The starting design is a nanobody directed at HrtA, a putative hemin import ATP-binding protein from bacteria.

Target sequence: MLKFENVIKSFKDGNRNIEAVKDTNFEINKGDIVALVGPSGSGKSTFLTMAGALQTPTSGHILINNQDITTMKQKALAKVRMSEIGFILQATNLVPFLTVKQQFTLLKKKNKNVMSNEDYQQLMSQLGLTSLLNKLPSEISGGQKQRVAIAKALYTNPSIILADEPTAALDTENAIEVIKILRDQAKKRKKACIIVTHDERLKAYCDRSYHMKDGVLNLENETVE

Starting design: EVQLVESGGGLVQPGGSLRLSCVGSGRIYLYKYMGWYRQAPGQEPEFLARISTSGSATYADSVKGRFTISRDLAKSTVYLQMDYLKPEDTAVYYCNADTGDLVLIAWGQGTQVTVSS

In silico complex, binder last:
Amino acid sequence: MLKFENVIKSFKDGNRNIEAVKDTNFEINKGDIVALVGPSGSGKSTFLTMAGALQTPTSGHILINNQDITTMKQKALAKVRMSEIGFILQATNLVPFLTVKQQFTLLKKKNKNVMSNEDYQQLMSQLGLTSLLNKLPSEISGGQKQRVAIAKALYTNPSIILADEPTAALDTENAIEVIKILRDQAKKRKKACIIVTHDERLKAYCDRSYHMKDGVLNLENETVE
Amino acid sequence: EVQLVESGGGLVQPGGSLRLSCVGSGRIYLYKYMGWYRQAPGQEPEFLARISTSGSATYADSVKGRFTISRDLAKSTVYLQMDYLKPEDTAVYYCNADTGDLVLIAWGQGTQVTVSS
């Protein structure tokens, strides 16, 4: 579970105080997958980085699994990111001198709570990565790199998945497969999933969508299914 | 969405110097560390140096005293000054940035350094 309680994030722009995220209340529970849409500069990235414990709000409280992360020091925040949060970014940088397989070996060395070998093999098969394990990032396509990044984010068994334009570099068929995997993580594995996207096709797979404009977050739609 | 672009590689004679640059763009401000690695043909990748946002630097023993990492926060740029270069320093040099916990890591494409007489 992730909760924003009266969250504001402001930055200085010369003599002006710019509220990138205005007084915001938000909650997502285990089993939920939600879309966050809106124009560039609306505050979506700031919202997502605060939800991911990468930026501290100016005021208000952010709770992850009923634990207030807003007051945590950087060492404690790093533990929360490692154990609870899976980030999927639009442009991802794999370790260029490690094979696809070695990307996951590194994660396992640093994180004791990775997914089971059975779940890992199923995920890699679903993403079409099984034949690529011995390849370097320079030997695979941009779409294949993105799917490796998705697998890496899920491999650490996070409770909260934050995706920033996760399918922007993918064709339609691969984009739909990725969103189905994320929906399964939310529904079958009881995770909370937030997807920042401009892709209208992805909204149909989410429980609800929010629109962000000028720092204001509004519920836009709920999927009746 | 962070991009890292290395430059400054090239051919240099033994005993010479090079300065590598790595320019970060996008949300680089989220990353606590920037650093340098290298990989020579047929060898394991090697950590060289990293620098925090506060300017604290760490070096691998193999390059300590010869290589200096520095940064310009205003330009979002990290530098690797390499002095007294040896043929053994021939490699592809990679810049990286990370949040300090390996949750988010960004890598550059690499720049070739060749030390040859």
């Amino acid at each position: 579970m992730l909760k924003f309680e009266n969250v504001i994030k402001s930055f200085k722009d010369g003599n002006r105080n710019i509220e990138a995220v205005k007084d915001t209340n938000f909650e997502i529970n285990k089993g939920d997958i939600v879309a966050l849409v809106g124009p560039s500069g609306s505050g979506k990235s700031t919202f997502l980085t605060m939800a991911g414990a990468l930026q501290t709000p100016t005021s208000g409280h952010i709770l992850i699994n009923n634990q207030d992360i807003t007051t945590m020091k950087q060492k404690a925040l790093a533990k929360v990111r490692m154990s609870e949060i899976g980030f999927i970014l639009q442009a991802t940088n794999l370790v260029p001198f490690l094979t696809v397989k070695q990307q996951f070996t590194l994660l396992k060395k640093k994180n004791k709570n990775v997914m089971s070998n059975e779940d890992y093999q199923q995920l890699m098969s679903q993403l079409g990565l099984t034949s690529l394990l011995n390849k370097l990032p320079s030997e695979i396509s941009g779409g294949q790199k993105q799917r490796v990044a998705i697998a890496k984010a899920l491999y650490t068994n996070p409770s909260i998945i934050l995706a920033d334009e996760p399918t922007a570099a993918l064709d339609t068929e691969n984009a739909i497969e990725v969103i189905k995997i994320l929906r399964d993580q939310a529904k079958k594995r009881k995770k909370a999933c937030i997807i920042v996207t401009h892709d209208e096709r992805l909204k149909a797979y989410c429980d609800r969508s929010y629109h962000m404009k000028d720092g204001v977050l509004n519920l836009e739609n709920e999927t009746v299914e | 969405e962070v991009q890292l672009v290395e430059s400054g590689g090239g051919l240099v004679q033994p005993g010479g110097s090079l300065r590598l640059s790595c320019v970060g763009s996008g949300r680089i401000y989220l990353y606590k560390y920037m650093g340098w690695y290298r990989q020579a043909p047929g060898q394991e990748p090697e950590f060289l140096a990293r620098i925090s946002t506060s300017g604290s630097a760490t070096y691998a023993d193999s390059v300590k005293g010869r290589f200096t990492i520095s940064r310009d926060l205003a330009k979002s740029t990290v530098y690797l000054q390499m002095d007294y270069l040896k043929p053994e320093d021939t490699a592809v040099y990679y810049c990286n940035a990370d949040t300090g916990d390996l949750v988010l890591i960004a890598w550059g494409q690499g720049t070739q350094v060749t030390v040859s007489s």

Numbering is sequential along each chain and follows no antibody scheme. Nothing here is measured: the structures are predictions, and each change in binding reflects how the prediction rates that variant's interface.

The nanobody's CDR3 lays Val103 and Leu104 against a largely hydrophobic patch around target Leu54, Met82 and Phe87, while its Asp101 forms a salt bridge with target Arg81. From CDR1, Arg27 pairs with target Asp164 and Leu30 rests on target Leu54 and Gln55. The framework also takes part, with Tyr37, Pro45, Tyr94 and Trp107 gathered around the target stretch from Leu94 to Phe97.

Each mutant is built on, and compared with, the best design so far, called the working design.

## Mutant 1: Asp101→Leu + Leu104→Tyr

Binder Asp101 touches target Ala78 and Met82 besides pairing with Arg81, and binder Leu104 sits on target Leu54 and Phe87. With both replaced, predicted affinity falls sharply. No reliable pose emerges, so the lost salt bridge and the bulkier ring are both possible causes.

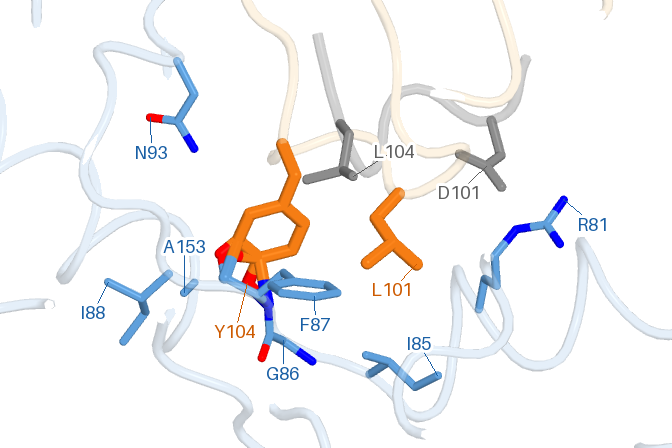
Asp101→Leu + Leu104→Tyr near target Arg81, Phe87 and Asn93, with old side chains gray, new ones orange and target residues blue. The close-ups each come from a single predicted structure, whose polar contacts are dashed; some don't hold up in repeat predictions, and the text doesn't count them.

## Mutant 2: Leu102→Phe

Leu102 in CDR3 lies against target Lys110. Making it aromatic leaves predicted affinity about the same, and the edit is not kept. Phenylalanine meets the same lysine, and binder Arg27 picks up target Ser45. Either hydrophobic side chain can probably rest along the lysine's carbon chain.

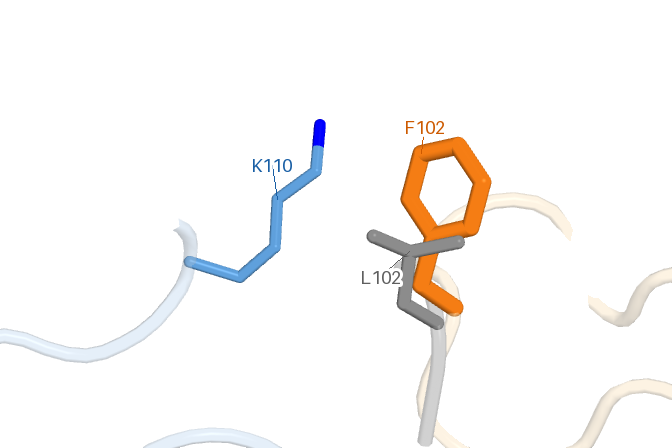
Leu102→Phe beside target Lys110.

## Mutant 3: Arg27→Leu + Leu30→Asn

These CDR1 edits replace the arginine paired with target Asp164 and the leucine on target Leu54 and Gln55. The mutant is a poorer predicted binder. Leu27 contacts target Ser45 and Thr49, Asn30 retains only target Leu54, and binder Glu1 gains target Gln90. The lost salt bridge or the more polar residue at 30 could be responsible.

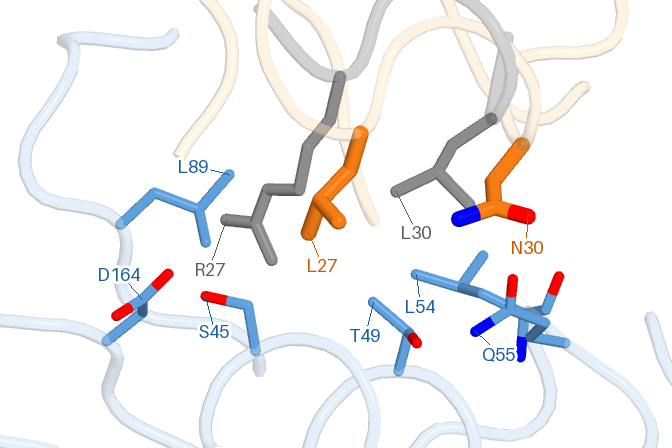
Arg27→Leu + Leu30→Asn among target Ser45, Thr49, Leu54, Gln55 and Asp164.

## Mutant 4: Asp101→Ser + Leu104→Ile

Serine removes the charge facing target Arg81, and isoleucine reshapes the side chain on target Leu54 and Phe87. The modelled interaction gets weaker. The nanobody's placement is too uncertain to read contacts from, though the missing charge and isoleucine's branch near the backbone may each matter.

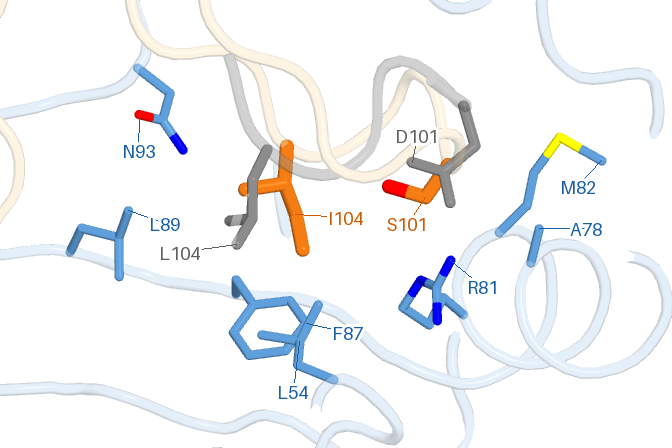
Asp101→Ser + Leu104→Ile with target Leu54, Arg81, Met82 and Phe87.

## Mutant 5: Leu30→Phe

A larger hydrophobic residue replaces the binder leucine that touches target Leu54 and Gln55. The edit is computed to be unfavorable. There is no dependable pose to explain why; one possibility is that a rigid ring fits this spot less well than leucine.

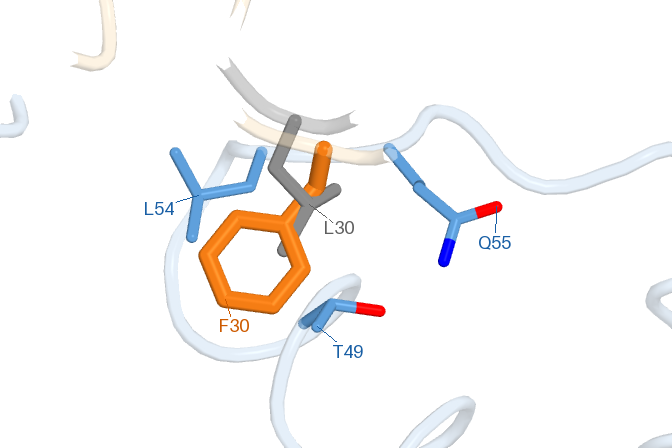
Leu30→Phe near target Thr49, Leu54 and Gln55.

## Mutant 6: Arg27→Asp + Asp101→Asn

Both edits alter salt bridges, reversing the charge opposite target Asp164 and neutralizing the one opposite target Arg81. Predicted affinity falls, and the complex cannot be placed with confidence. Asparagine keeps aspartate's shape but cannot form an ion pair, which is a plausible cost, although the edit at 27 may contribute.

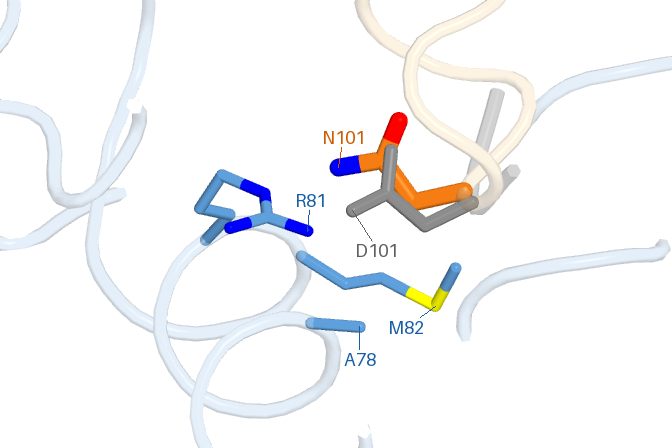
Asp101→Asn with target Ala78, Arg81 and Met82.

## Mutant 7: Leu104→Lys

Binder Leu104, which lies on target Leu54 and Phe87, changes alone to lysine. The result is a much poorer predicted binder, with no trustworthy pose. The likely reason is that a charged group would have to shed water to enter a hydrophobic site that offers little in return.

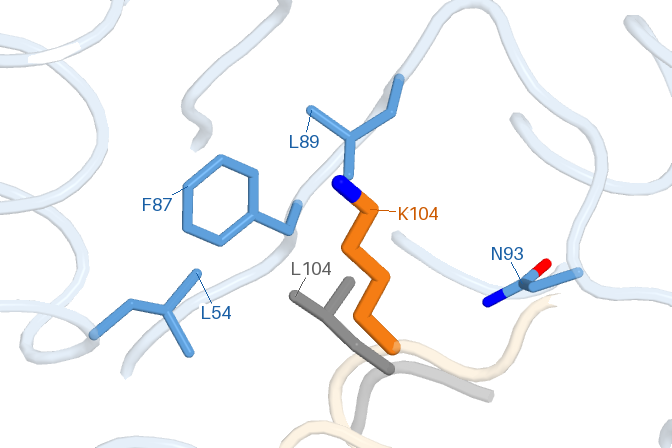
Leu104→Lys among target Leu54, Phe87, Leu89 and Asn93.

## Mutant 8: Ala106→Val

Ala106 in CDR3 rests against target Asn93. With valine there, the modelled interaction is essentially unchanged, so the starting sequence remains the working design. Valine only grazes that asparagine, suggesting that its extra methyl groups find nothing useful to cover.

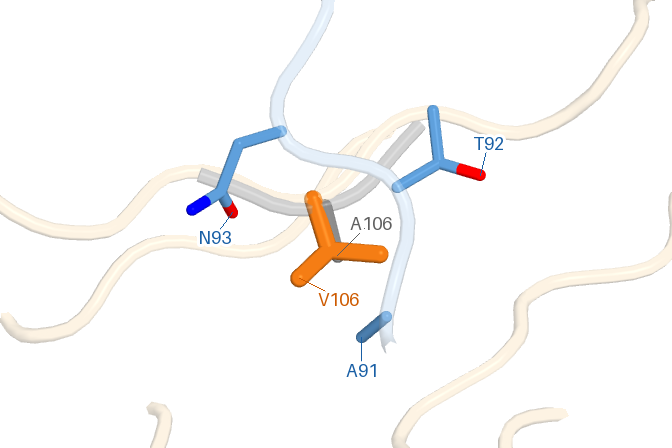
Ala106→Val beside target Ala91, Thr92 and Asn93.

## Mutant 9: Leu102→Phe + Ile105→Glu

Binder Leu102 contacts target Lys110, whereas binder Ile105 only brushes target Asn93. With both edited, predicted affinity rises, and this mutant becomes the working design.

Phe102 stays on target Lys110, and Glu105 lightly touches target Asn93, Val95 and Lys152. Since Leu102→Phe alone makes little difference, the gain probably comes from glutamate, by itself or together with the ring. Its negative charge may suit the nearby target lysines even without close packing.

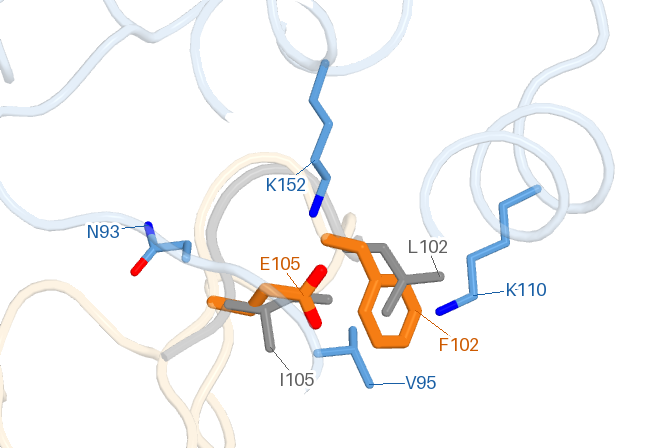
Leu102→Phe + Ile105→Glu with target Asn93, Val95, Lys110 and Lys152.

## Mutant 10: Tyr29→Trp

Tyr29 in CDR1 makes only marginal contact with target Gln55. Predicted affinity holds about level with tryptophan, and the edit is not carried forward. The larger ring settles onto that glutamine, but binder Leu30 loses its own contact with it, so one contact seems to replace another.

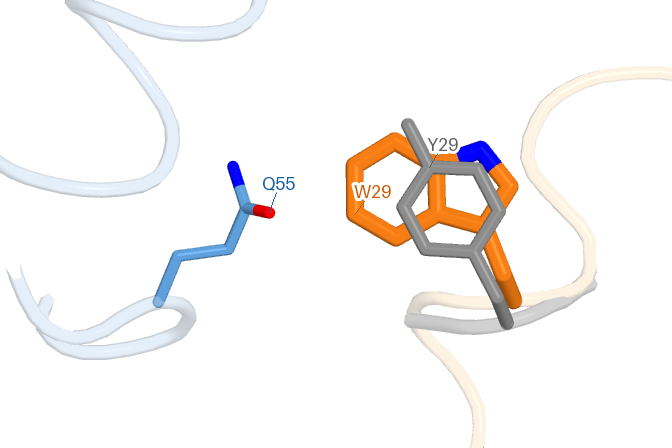
Tyr29→Trp beside target Gln55.

## Mutant 11: Asp101→Gly + Leu104→Arg

In the working design, Asp101 pairs with target Arg81 and touches Met82, while binder Leu104 covers target Leu54, Phe87 and Leu89. The double edit is computed to be strongly unfavorable. No pose is reliable, but arginine probably suffers as lysine does in this hydrophobic site. Glycine also gives up the salt bridge and may loosen the loop.

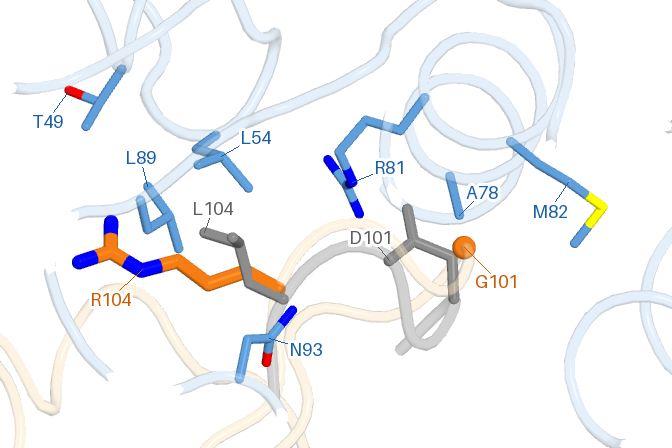
Asp101→Gly + Leu104→Arg near target Leu54, Arg81, Met82 and Leu89.

## Mutant 12: Arg27→Glu + Val103→Tyr

Binder Arg27 by now only skims target Ser45 and Thr49, and binder Val103 contacts target Arg81 and Phe87. The modelled interaction gets stronger, and both edits enter the working design.

Tyr103 spans target Leu54, Arg81, Met82, Ile85 and Phe87 and hydrogen bonds to the Ile85 backbone. Binder Glu27 hydrogen bonds to target Ser45 but sits near the like charge of Asp164. Elsewhere, binder Glu105 gains a salt bridge with target Lys110, and binder Glu1 and Tyr29 gain contacts, while binder Asp101 and Leu104 lose target Met82 and Phe87, respectively. Fuller coverage by tyrosine is a plausible explanation, but this pair does not separate the two edits.

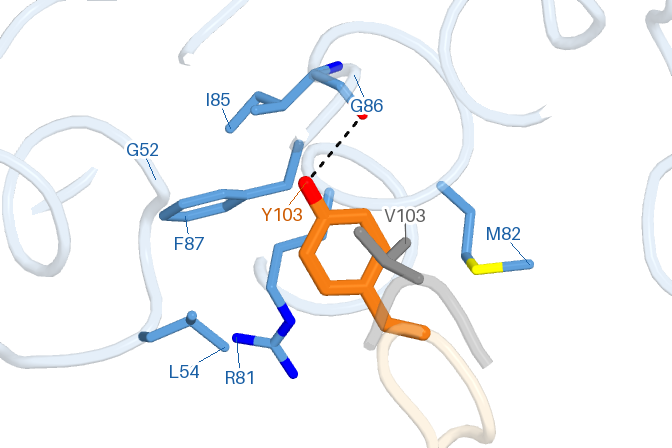
Val103→Tyr among target Leu54, Arg81, Met82, Ile85 and Phe87.

## Mutant 13: Tyr103→Glu

Glutamate replaces the binder ring that covers the hydrophobic patch and bonds to the backbone of target Ile85. This mutant is a poorer predicted binder. Glu103 makes only glancing contact with target Ala78, Arg81 and Met82. A nearby positive charge apparently cannot repay the lost packing and hydrogen bond.

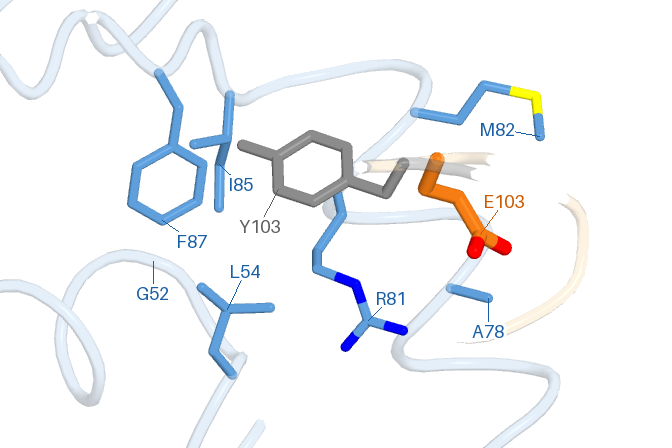
Tyr103→Glu with target Leu54, Ala78, Arg81, Met82, Ile85 and Phe87.

## Mutant 14: Tyr29→Ser + Tyr103→His

Two binder tyrosines change: one lies on target Gln55, and the other spans the patch around target Leu54, Ile85 and Phe87. Predicted affinity falls steeply. Ser29 has no consistent contact with the target, and His103 scarcely reaches target Arg81, Met82 and Ile85. Both smaller, more polar residues probably leave surface uncovered, though their shares of the loss are unknown.

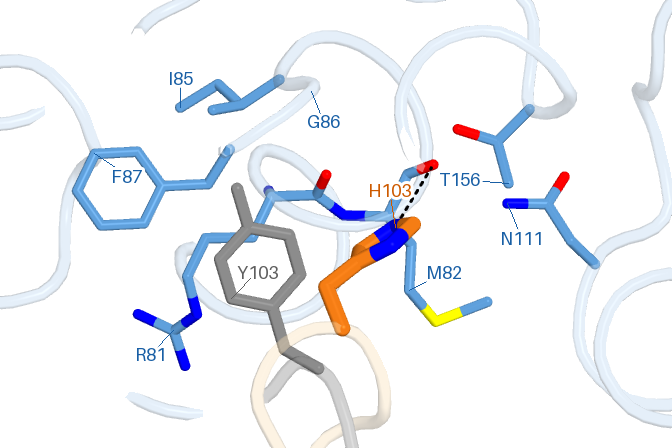
Tyr103→His near target Arg81, Met82, Ile85 and Phe87.

## Mutant 15: Glu27→Phe

Binder Glu27 hydrogen bonds to target Ser45, close to the acidic Asp164. Phenylalanine here gives a better predicted binder, which becomes the working design.

The ring lies against target Thr49, Leu54, Phe87 and Leu89. Binder Leu104 regains target Phe87, binder Tyr103 hydrogen bonds to the backbone of target Gly52, and the backbone of binder Val2 bonds to target Thr92. Binder Glu1, Tyr29 and Tyr103 give up some packing. The edit likely helps by relieving charge repulsion and letting CDR1 share the hydrophobic patch with CDR3.

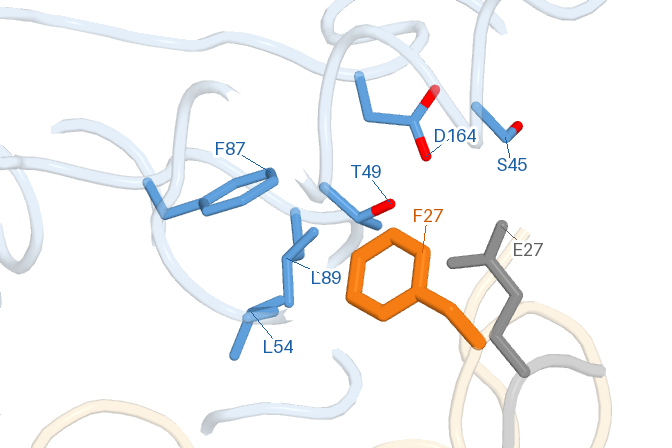
Glu27→Phe among target Ser45, Thr49, Leu54, Phe87, Leu89 and Asp164.

## Mutant 16: Phe27→Tyr + Leu104→Phe

Binder Phe27 and Leu104 share target Leu54, Phe87 and Leu89, and the ring also meets target Thr49. When both grow, the modelled interaction gets weaker.

Tyr27 hydrogen bonds to target Asp164 but leaves Leu54, and binder Phe104 trades target Leu89 for Arg81 and Ile85. Binder Tyr103 loses both target Leu54 and its bond to Gly52. The enlarged side chains may disturb their neighbors' fit, though neither edit can be blamed alone.

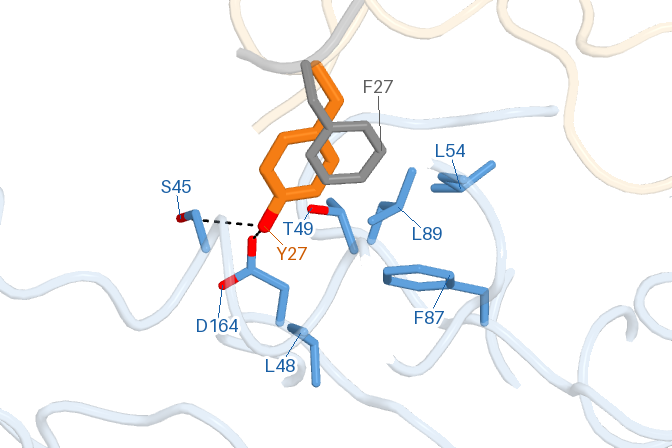
Phe27→Tyr with target Ser45, Thr49, Leu54, Phe87, Leu89 and Asp164.

## Mutant 17: Glu105→Ser

Binder Glu105 has only faint contacts in the working design, with target Thr92, Asn93, Val95 and Lys152. Changing it to serine is computed to be highly unfavorable.

Ser105 still brushes target Thr92 and Asn93. Binder Phe27 loses target Leu54, while binder Tyr103 regains target Met82 and moves its hydrogen bond from the backbone of Gly52 to that of Ile85. These shifts hardly explain so large a loss. Longer-range attraction to target Lys110 and Lys152 may be what is missing, which would also fit the gain in mutant 9.

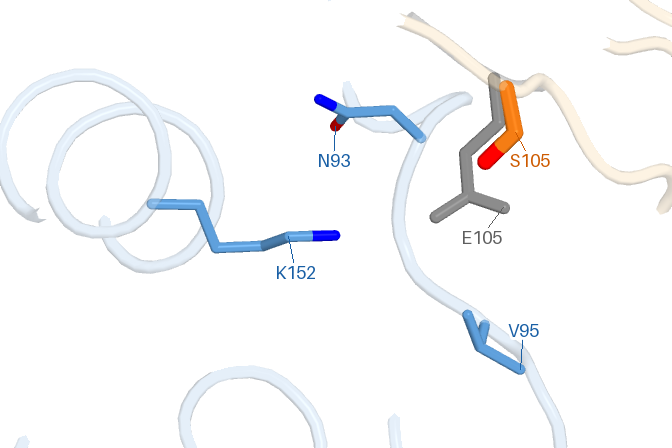
Glu105→Ser near target Asn93, Val95 and Lys152.

## The final design

The best design overall is mutant 15, a far better predicted binder than the start. Its net edits are Arg27→Phe + Leu102→Phe + Val103→Tyr + Ile105→Glu.

Final sequence: EVQLVESGGGLVQPGGSLRLSCVGSGFIYLYKYMGWYRQAPGQEPEFLARISTSGSATYADSVKGRFTISRDLAKSTVYLQMDYLKPEDTAVYYCNADTGDFYLEAWGQGTQVTVSS

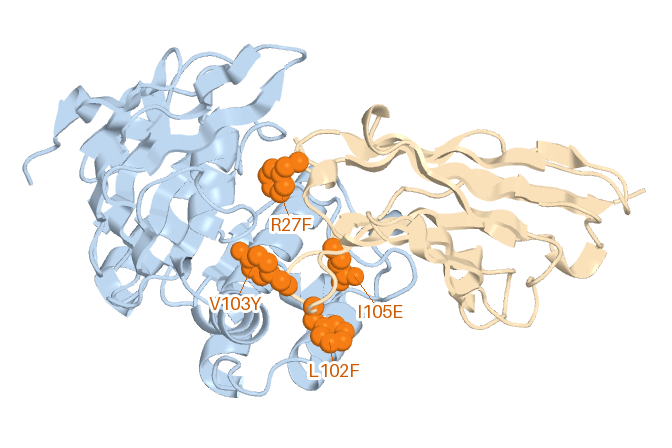
The whole final complex, with the target pale blue, the binder pale orange and side chains that differ from the start as orange spheres.

## What HrtA wants from a binder

The predictions favor close hydrophobic coverage of target Leu54, Phe87 and Leu89, shared among binder positions 27, 103 and 104. They prefer phenylalanine at 27, leucine at 104 and tyrosine at 103, whose ring packs broadly while its hydroxyl can reach the target backbone. Framework Trp107, never varied, stays against target Leu94 to Phe97.

Around this core, the predictions favor acidic residues near the target's basic ones. Binder Glu105 matters far more than its light contacts suggest. Binder Asp101, paired with target Arg81, also looks worth keeping, although it is only ever changed alongside another residue. Leucine is preferred to phenylalanine at binder position 30, while the modest enlargements tried at 29, 102 and 106 make little difference alone.

The computed results argue against a positive charge at 104, a smaller polar or acidic replacement for Tyr103, loss of the acid at 105, and enlarging Phe27 and Leu104 together.